# Shaping a nanobody against a phosphopantetheine attachment site

A tryptophan sits on a helix of this target, with an arginine as its neighbor. The protein is a phosphopantetheine attachment site from Actinomycetes, possibly one domain of something larger, and the binder is a nanobody. All structures and outcomes here came from computation, with nothing measured in the lab.

Target sequence: MIDTSTGSTPQPAFDPAPRQPTAESLARWLVQHVAAYTRLSADAIDRTAPLTGYGLDSVAALSLCGDIEDEFDLAVEPTVAWDHPTVEALVAYLLDALGPRPETA

Starting nanobody: QVQLVESGGGLVQSGDSLRLSCTASGRTFSKLVLGWYRQAPGKRRELVADIFSSGSKYYADSVKGRFTISRDNTKDTVYLQMNSLKPEDTAVYYCNAEDIREQADYWGKGTQVTVSS

Predicted structure:
Amino acid sequence: MIDTSTGSTPQPAFDPAPRQPTAESLARWLVQHVAAYTRLSADAIDRTAPLTGYGLDSVAALSLCGDIEDEFDLAVEPTVAWDHPTVEALVAYLLDALGPRPETA
Amino acid sequence: QVQLVESGGGLVQSGDSLRLSCTASGRTFSKLVLGWYRQAPGKRRELVADIFSSGSKYYADSVKGRFTISRDNTKDTVYLQMNSLKPEDTAVYYCNAEDIREQADYWGKGTQVTVSS
């Protein structure tokens, strides 16, 4: 019954593309926070570009650290934005810090 | 565990408005990322909008300026206000709740929105 609840409306658990929604959610969250700290549009933030290129200073980097801990209940080093200097690198770091989840059967 | 129940879908005319609601139960609602996805026949499910616990919001380009997402943590409810509806908005709309810390997400059964020209 659960796996056939509507017949023509597939459940997300059968689509392998959505199994990484956490990575995309983290990327969107990070882009929005970096944009806010640097007073840029979110559209201006390239996920592969070094954050220092956007003028992210040490006060903003500490704020990012605190916001990560508050939003995700993760303890991160105050240097996290320097150690992982792009949105893409921060996403990878945060996924590893969250721990492994079954992504494929 | 989070259970999600959507409501507010239906058949409307082009240019009309609808408001979708999704009520969650079972976990601390305020810490979840809440979102609306849609899937038209023969297409992949796409993110329409989401809203983080911080209040940060995202909208797909196709709906910017027409749709508004909001959340009411006192009612454990997320809303999608859909204005200026177009036939291209016809889809099943799914509520999604994501627990980033647990790397888990939860889906409603979906609610049909049909926009006739």

Numbering is sequential along each chain and follows no antibody scheme. Initially, the nanobody's CDR2 faced target S25, R28, W29, Q32 and E71, while CDR3 reached target T22, S25, F72, G99 and R101. Each mutant was made from the running best and replaced it only if predicted to be better.

## 1. E102D

E102D left predicted affinity about the same. In CDR3, E102 had made a salt bridge and a backbone hydrogen bond with target R101, whereas the shorter aspartate held no steady contact. New contacts from binder F52 to target E71 and F72, and from binder S54 to E71, may have compensated.

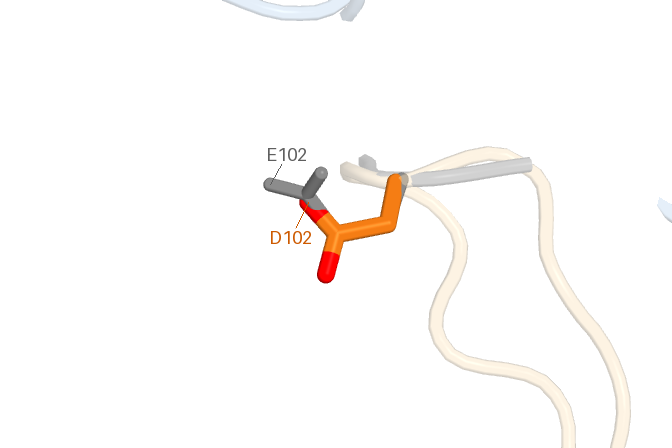
E102D, with no target residue near enough to draw; close-ups show old side chains in gray, new ones in orange and target residues in blue. Here and below, any dashes link polar atoms that lie close in one sampled model; the description keeps to bonds found in a majority of the models.

## 2. D50S

D50S was computed to be unfavorable. D50, in CDR2, had formed a salt bridge with target R28, and the mutant could not be placed reliably. Serine is short and neutral, so losing the charge pair was the likely cause.

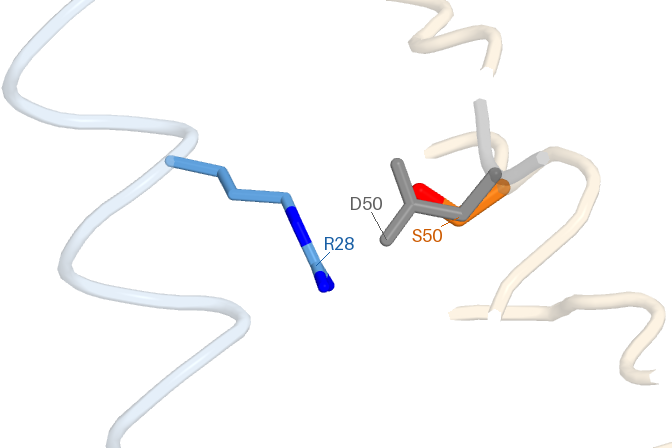
D50S beside target R28.

## 3. F52E, I100Y and R101Y

Together, F52E, I100Y and R101Y were predicted to be severely damaging. F52 in CDR2 had rested against target S25 and W29. In CDR3, I100 had packed against target T22 and F72, while R101 only grazed the surface. Replacing an aromatic ring with a charge and adding two bulky tyrosines left no dependable pose, and no single mutation could be blamed.

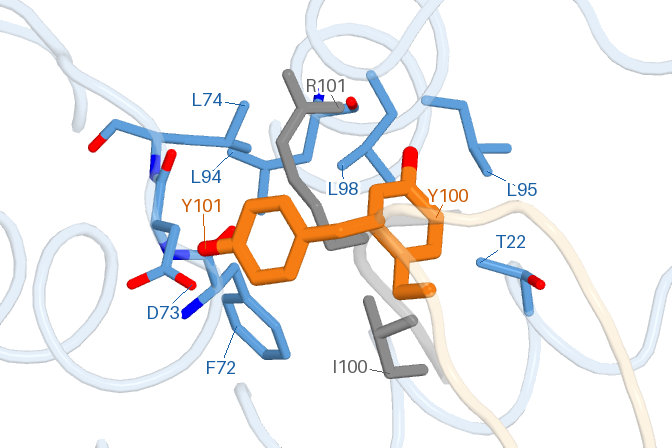
I100Y and R101Y overlaid on the earlier pose, near target T22, F72, D73 and L98.

## 4. S56G, I100L and Q103F

The mutant carrying S56G, I100L and Q103F was expected to be a weaker binder, and its placement was uncertain. S56 in CDR2 had hardly touched the target, and leucine kept position 100 hydrophobic. Q103 in CDR3 had hydrogen-bonded to the backbone of target G99, which a phenylalanine side chain cannot do, though that loss was not tested alone.

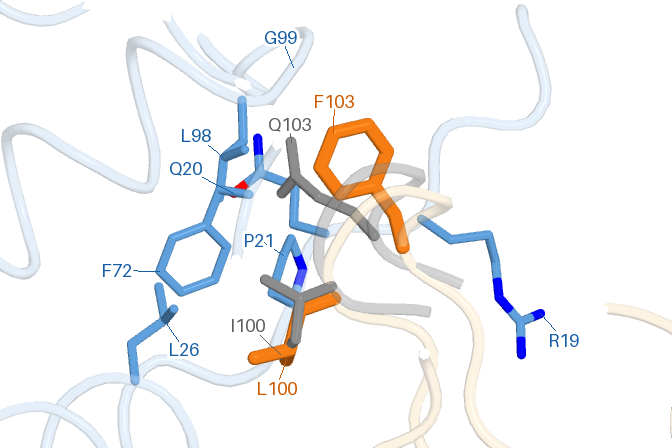
Q103F and I100L among target P21, L26, F72, L98 and G99.

## 5. S56G

On its own, S56G was predicted to be tolerated, with no clear gain. Serine had brushed target Q32 and H33, and glycine brushed only Q32. The pose shifted, bringing binder D105 against target P21. The previous loss therefore probably involved I100L, Q103F or the combination.

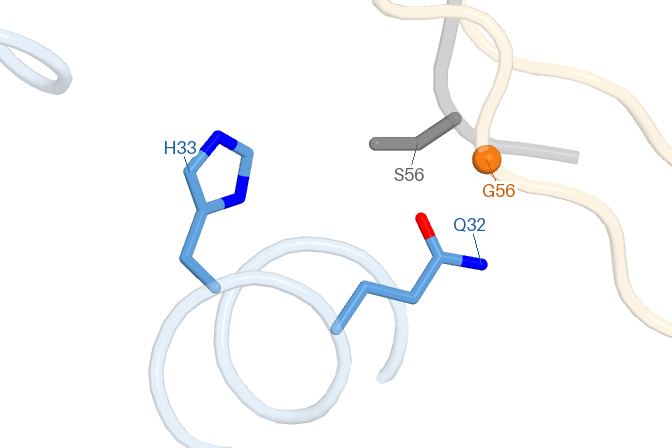
S56G near target Q32 and H33.

## 6. I100S

Predicted affinity was lower with I100S. Isoleucine had lain against target T22 and F72, but with serine no clear arrangement emerged. A small polar side chain probably covered this hydrophobic patch poorly.

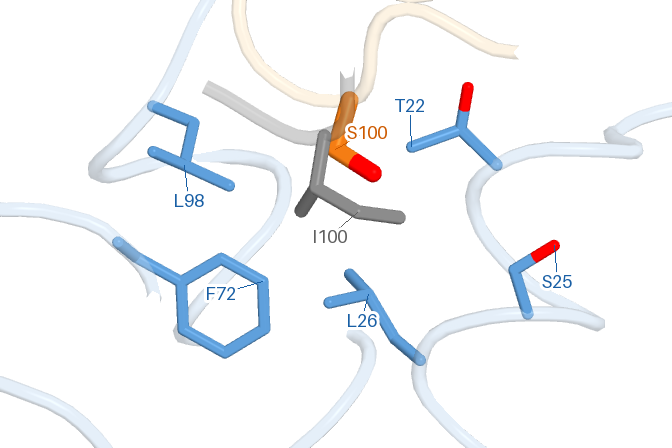
I100S facing target T22, L26, F72 and L98.

## 7. F52H, S53N and S54P

The calculation strongly disfavored F52H, S53N and S54P together, and their pose was unresolved. These CDR2 mutations made the ring beside target W29 smaller and more polar, replaced a serine hydrogen-bonded to target E71, and put a rigid proline at a lightly touching position. Any of them might have unsettled the loop.

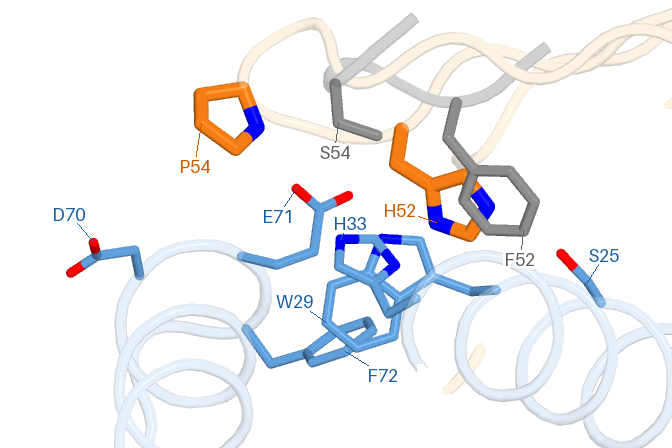
F52H and S54P near target S25, W29, E71 and F72.

## 8. F52Q, S53L and S56Y

Combining F52Q, S53L and S56Y gave a much lower predicted affinity and no trustworthy pose. Glutamine removed the ring against target S25 and W29, leucine removed the hydroxyl near target E71, and tyrosine added bulk at the edge. All three mutants that replaced F52 fared badly, suggesting that the ring mattered, although each carried other mutations.

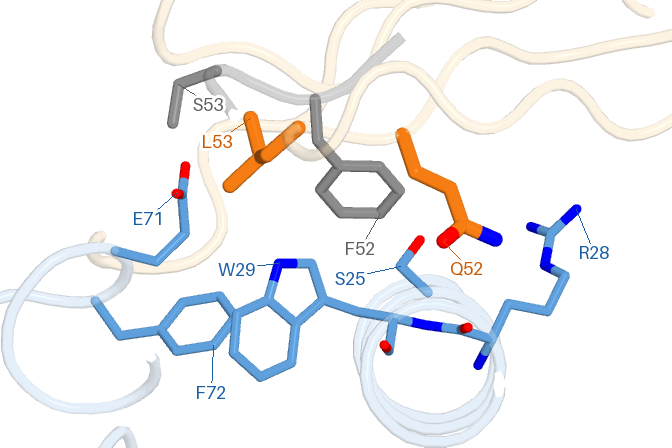
F52Q and S53L near target S25, R28, W29 and E71.

## 9. D50W, E102N and D105M

D50W, E102N and D105M were jointly computed to be very unfavorable. The nanobody lost three acids and could no longer be positioned with confidence. D50 had paired with target R28 and E102 with target R101, while D105 in CDR3 had only skimmed target P21. The earlier tolerance of E102D made position 50 the likelier suspect.

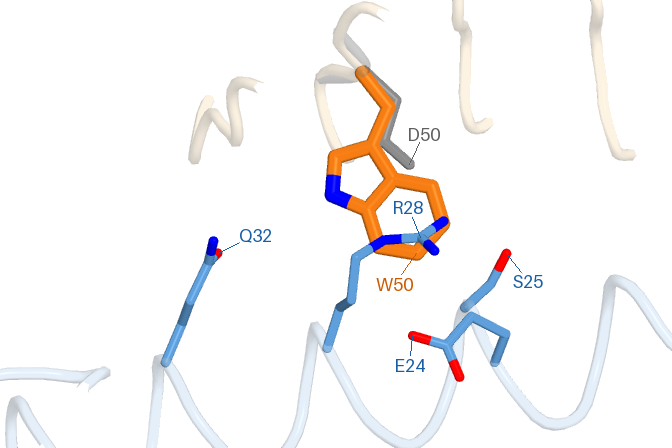
D50W overlaid on the earlier pose, near target E24, S25, R28 and Q32.

## 10. E98W

E98W was disfavored by the calculation. This CDR3 glutamate had hydrogen-bonded to target S25 and to both the side chain and backbone of target T22. Tryptophan is bulky and cannot accept those bonds as a carboxylate does, which may explain why no reliable pose remained.

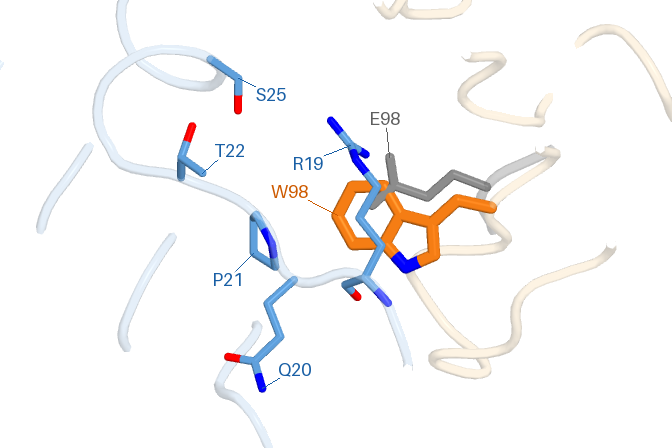
E98W near target P21, T22 and S25.

## 11. D50W

D50W alone was predicted to be highly damaging, again leaving the pose uncertain. It was thus sufficient for a loss like that of mutant 9. Serine and tryptophan both removed the salt bridge to target R28, pointing to a need for negative charge, and tryptophan's bulk may have added crowding.

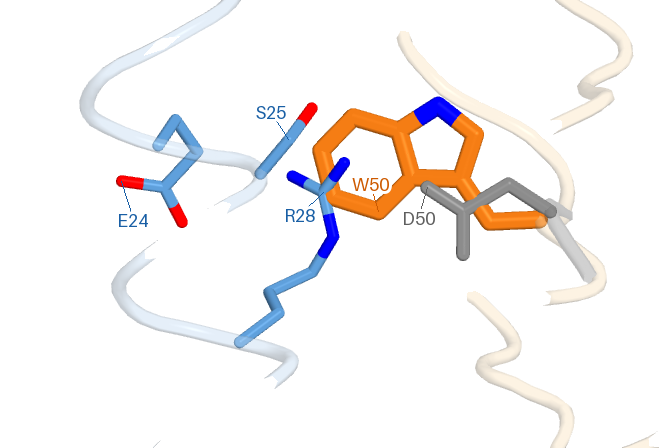
D50W overlaid on the earlier pose, beside target E24, S25 and R28.

## 12. S54R

Predicted affinity was higher with S54R, which became the running best. Serine had only grazed target W29, H33 and E71, whereas arginine packed against target D70 and E71. A long, positive side chain plausibly suited this acidic pair.

The pose also shifted. Binder F52 gained contact with target E71 and F72, and binder E98 packed against target T22. Meanwhile, binder I100 left F72, and binder Q103 lost its hydrogen bond to target G99.

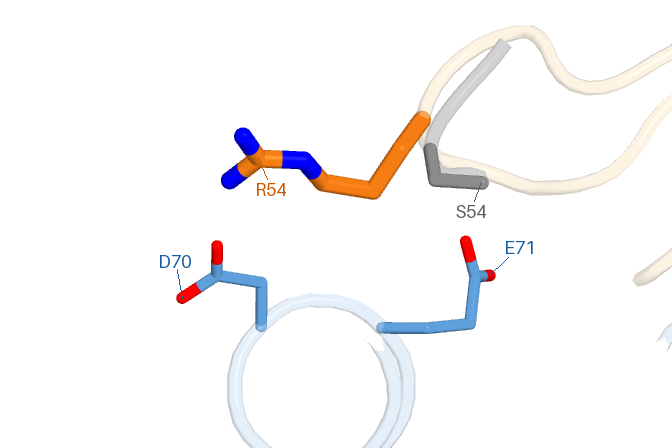
S54R beside target D70 and E71, with the old binder overlaid on the new pose.

## 13. S56T

Added to the S54R design, S56T was computed to be neutral. Threonine, one methyl larger, packed against target W29, which serine had scarcely reached. Binder K57 lost its backbone hydrogen bond to target Q32, perhaps cancelling the benefit.

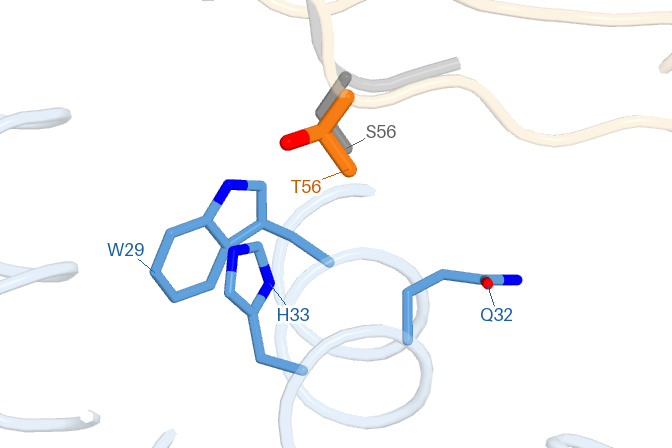
S56T near target W29, Q32 and H33.

## 14. K57I

K57I made little difference to predicted affinity. This CDR2 position hydrogen-bonded to target Q32 through its backbone, and isoleucine kept that bond. Nearby CDR3 contacts rearranged: binder I100 traded target L26 for F72, while binder E98 and R101 lost packing against target T22 and L98, respectively.

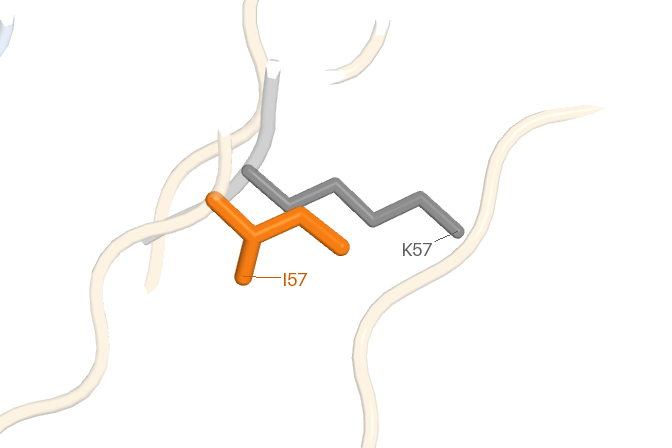
K57I, with no target residue close enough to draw.

## 15. D50E, Y58F and I100L

The trio D50E, Y58F and I100L was favored by the calculation and joined S54R in the running best. The longer E50 kept the salt bridge to target R28 and added a hydrogen bond to target S25. F58, in CDR2, still packed against R28 but lost tyrosine's contact with target Q32. L100 retained target T22 and L26 and also reached F72 and L98.

Each mutation largely preserved the chemistry while adjusting the shape, though none could be credited individually. I100L had also appeared in the disfavored mutant 4, so its value may have depended on context.

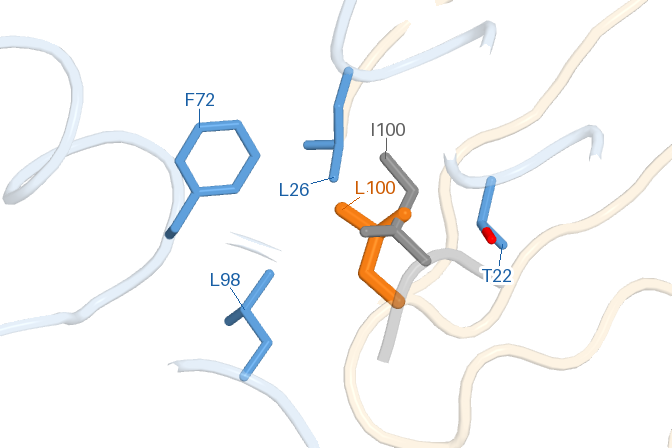
I100L among target T22, L26, F72 and L98.

## 16. S53A

S53A was predicted to be advantageous and was carried into the running best. Alanine gave up serine's side-chain hydrogen bond to target E71 but kept the backbone one, and binder Q103 gained packing against target G99 and P100. The hydroxyl was apparently dispensable, though the local contacts did not explain the improvement.

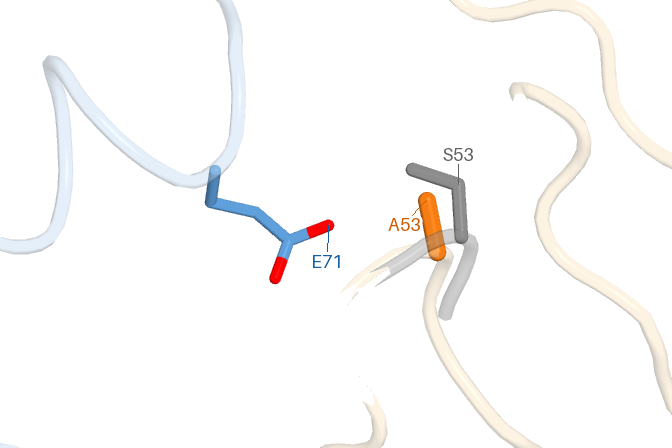
S53A beside target E71.

## 17. S56T

Retested on the new running best, S56T again left predicted affinity essentially unchanged. Threonine packed against target W29 and H33, both barely reached by serine, and binder K31 gained a salt bridge with target D73. However, binder R54 lost the salt bridge it had by then formed with target D70, possibly evening out the exchange.

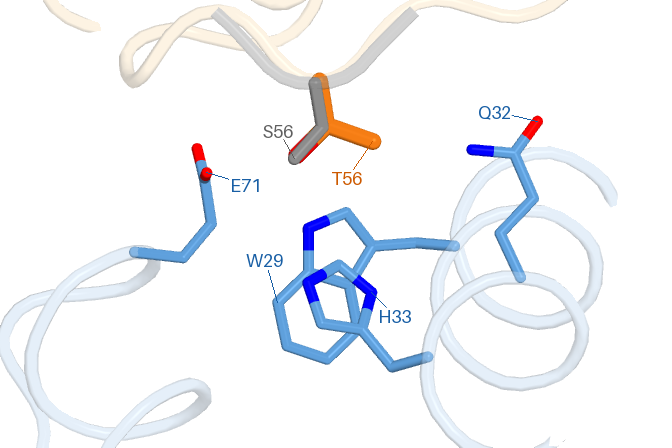
S56T near target W29, Q32, H33 and E71.

## 18. E102L

E102L was expected to be neither a stronger nor a weaker binder. By now E102 only brushed target P100, and leucine made no lasting contact. Binder L100 lost packing against target L98, as did binder Q103 against G99 and P100, without an evident cost.

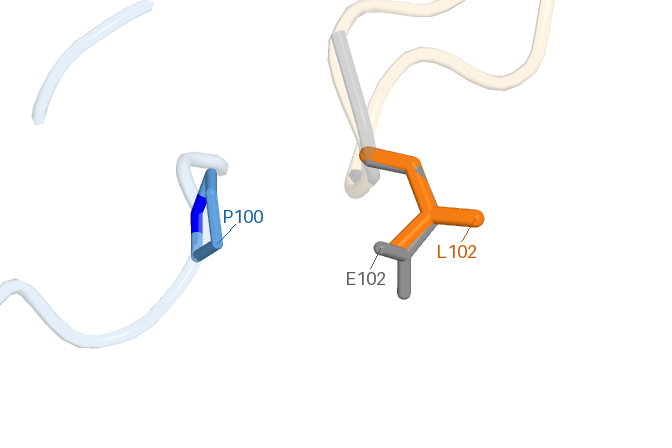
E102L near target P100.

## The resulting design

The overall best was mutant 16, carrying D50E, S53A, S54R, Y58F and I100L. Its predicted affinity was much higher than the starting nanobody's, and its interface was modelled with confidence.

Final sequence: QVQLVESGGGLVQSGDSLRLSCTASGRTFSKLVLGWYRQAPGKRRELVAEIFARGSKFYADSVKGRFTISRDNTKDTVYLQMNSLKPEDTAVYYCNAEDLREQADYWGKGTQVTVSS

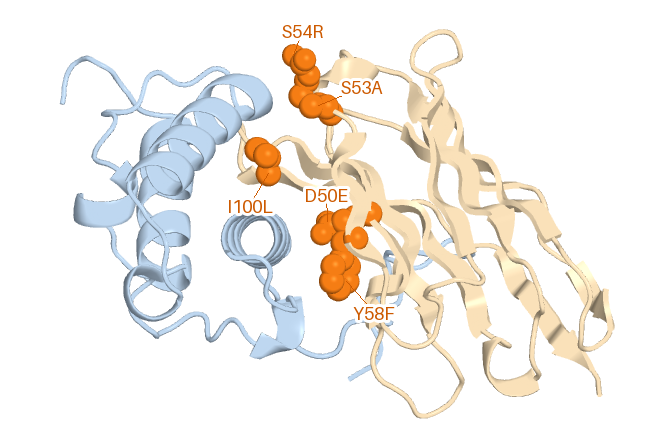
The final complex, with the target in pale blue, the binder in pale orange and the mutated side chains as orange spheres.

## What this target wants

The predictions favored an acid at binder position 50 to pair with target R28, with binder L47 and an aromatic residue at 58 packing against that arginine. They favored arginine at binder 54, facing target D70 and E71, and glutamate at 98, by target T22 and S25.

Hydrophobic contact came from leucine or isoleucine at binder 100, near target F72 and L98, and from binder F52, across target S25, W29, E71 and F72. Keeping F52 looked prudent, although it was never mutated alone.

Binder positions 53 and 57 hydrogen-bonded through their backbones, with alanine preferred over serine at 53. Positions 56, 57 and 102 accepted the single mutations tried without gaining from them. The calculations argued against removing the charge at 50, placing tryptophan at 50 or 98, or shrinking 100 to a polar serine.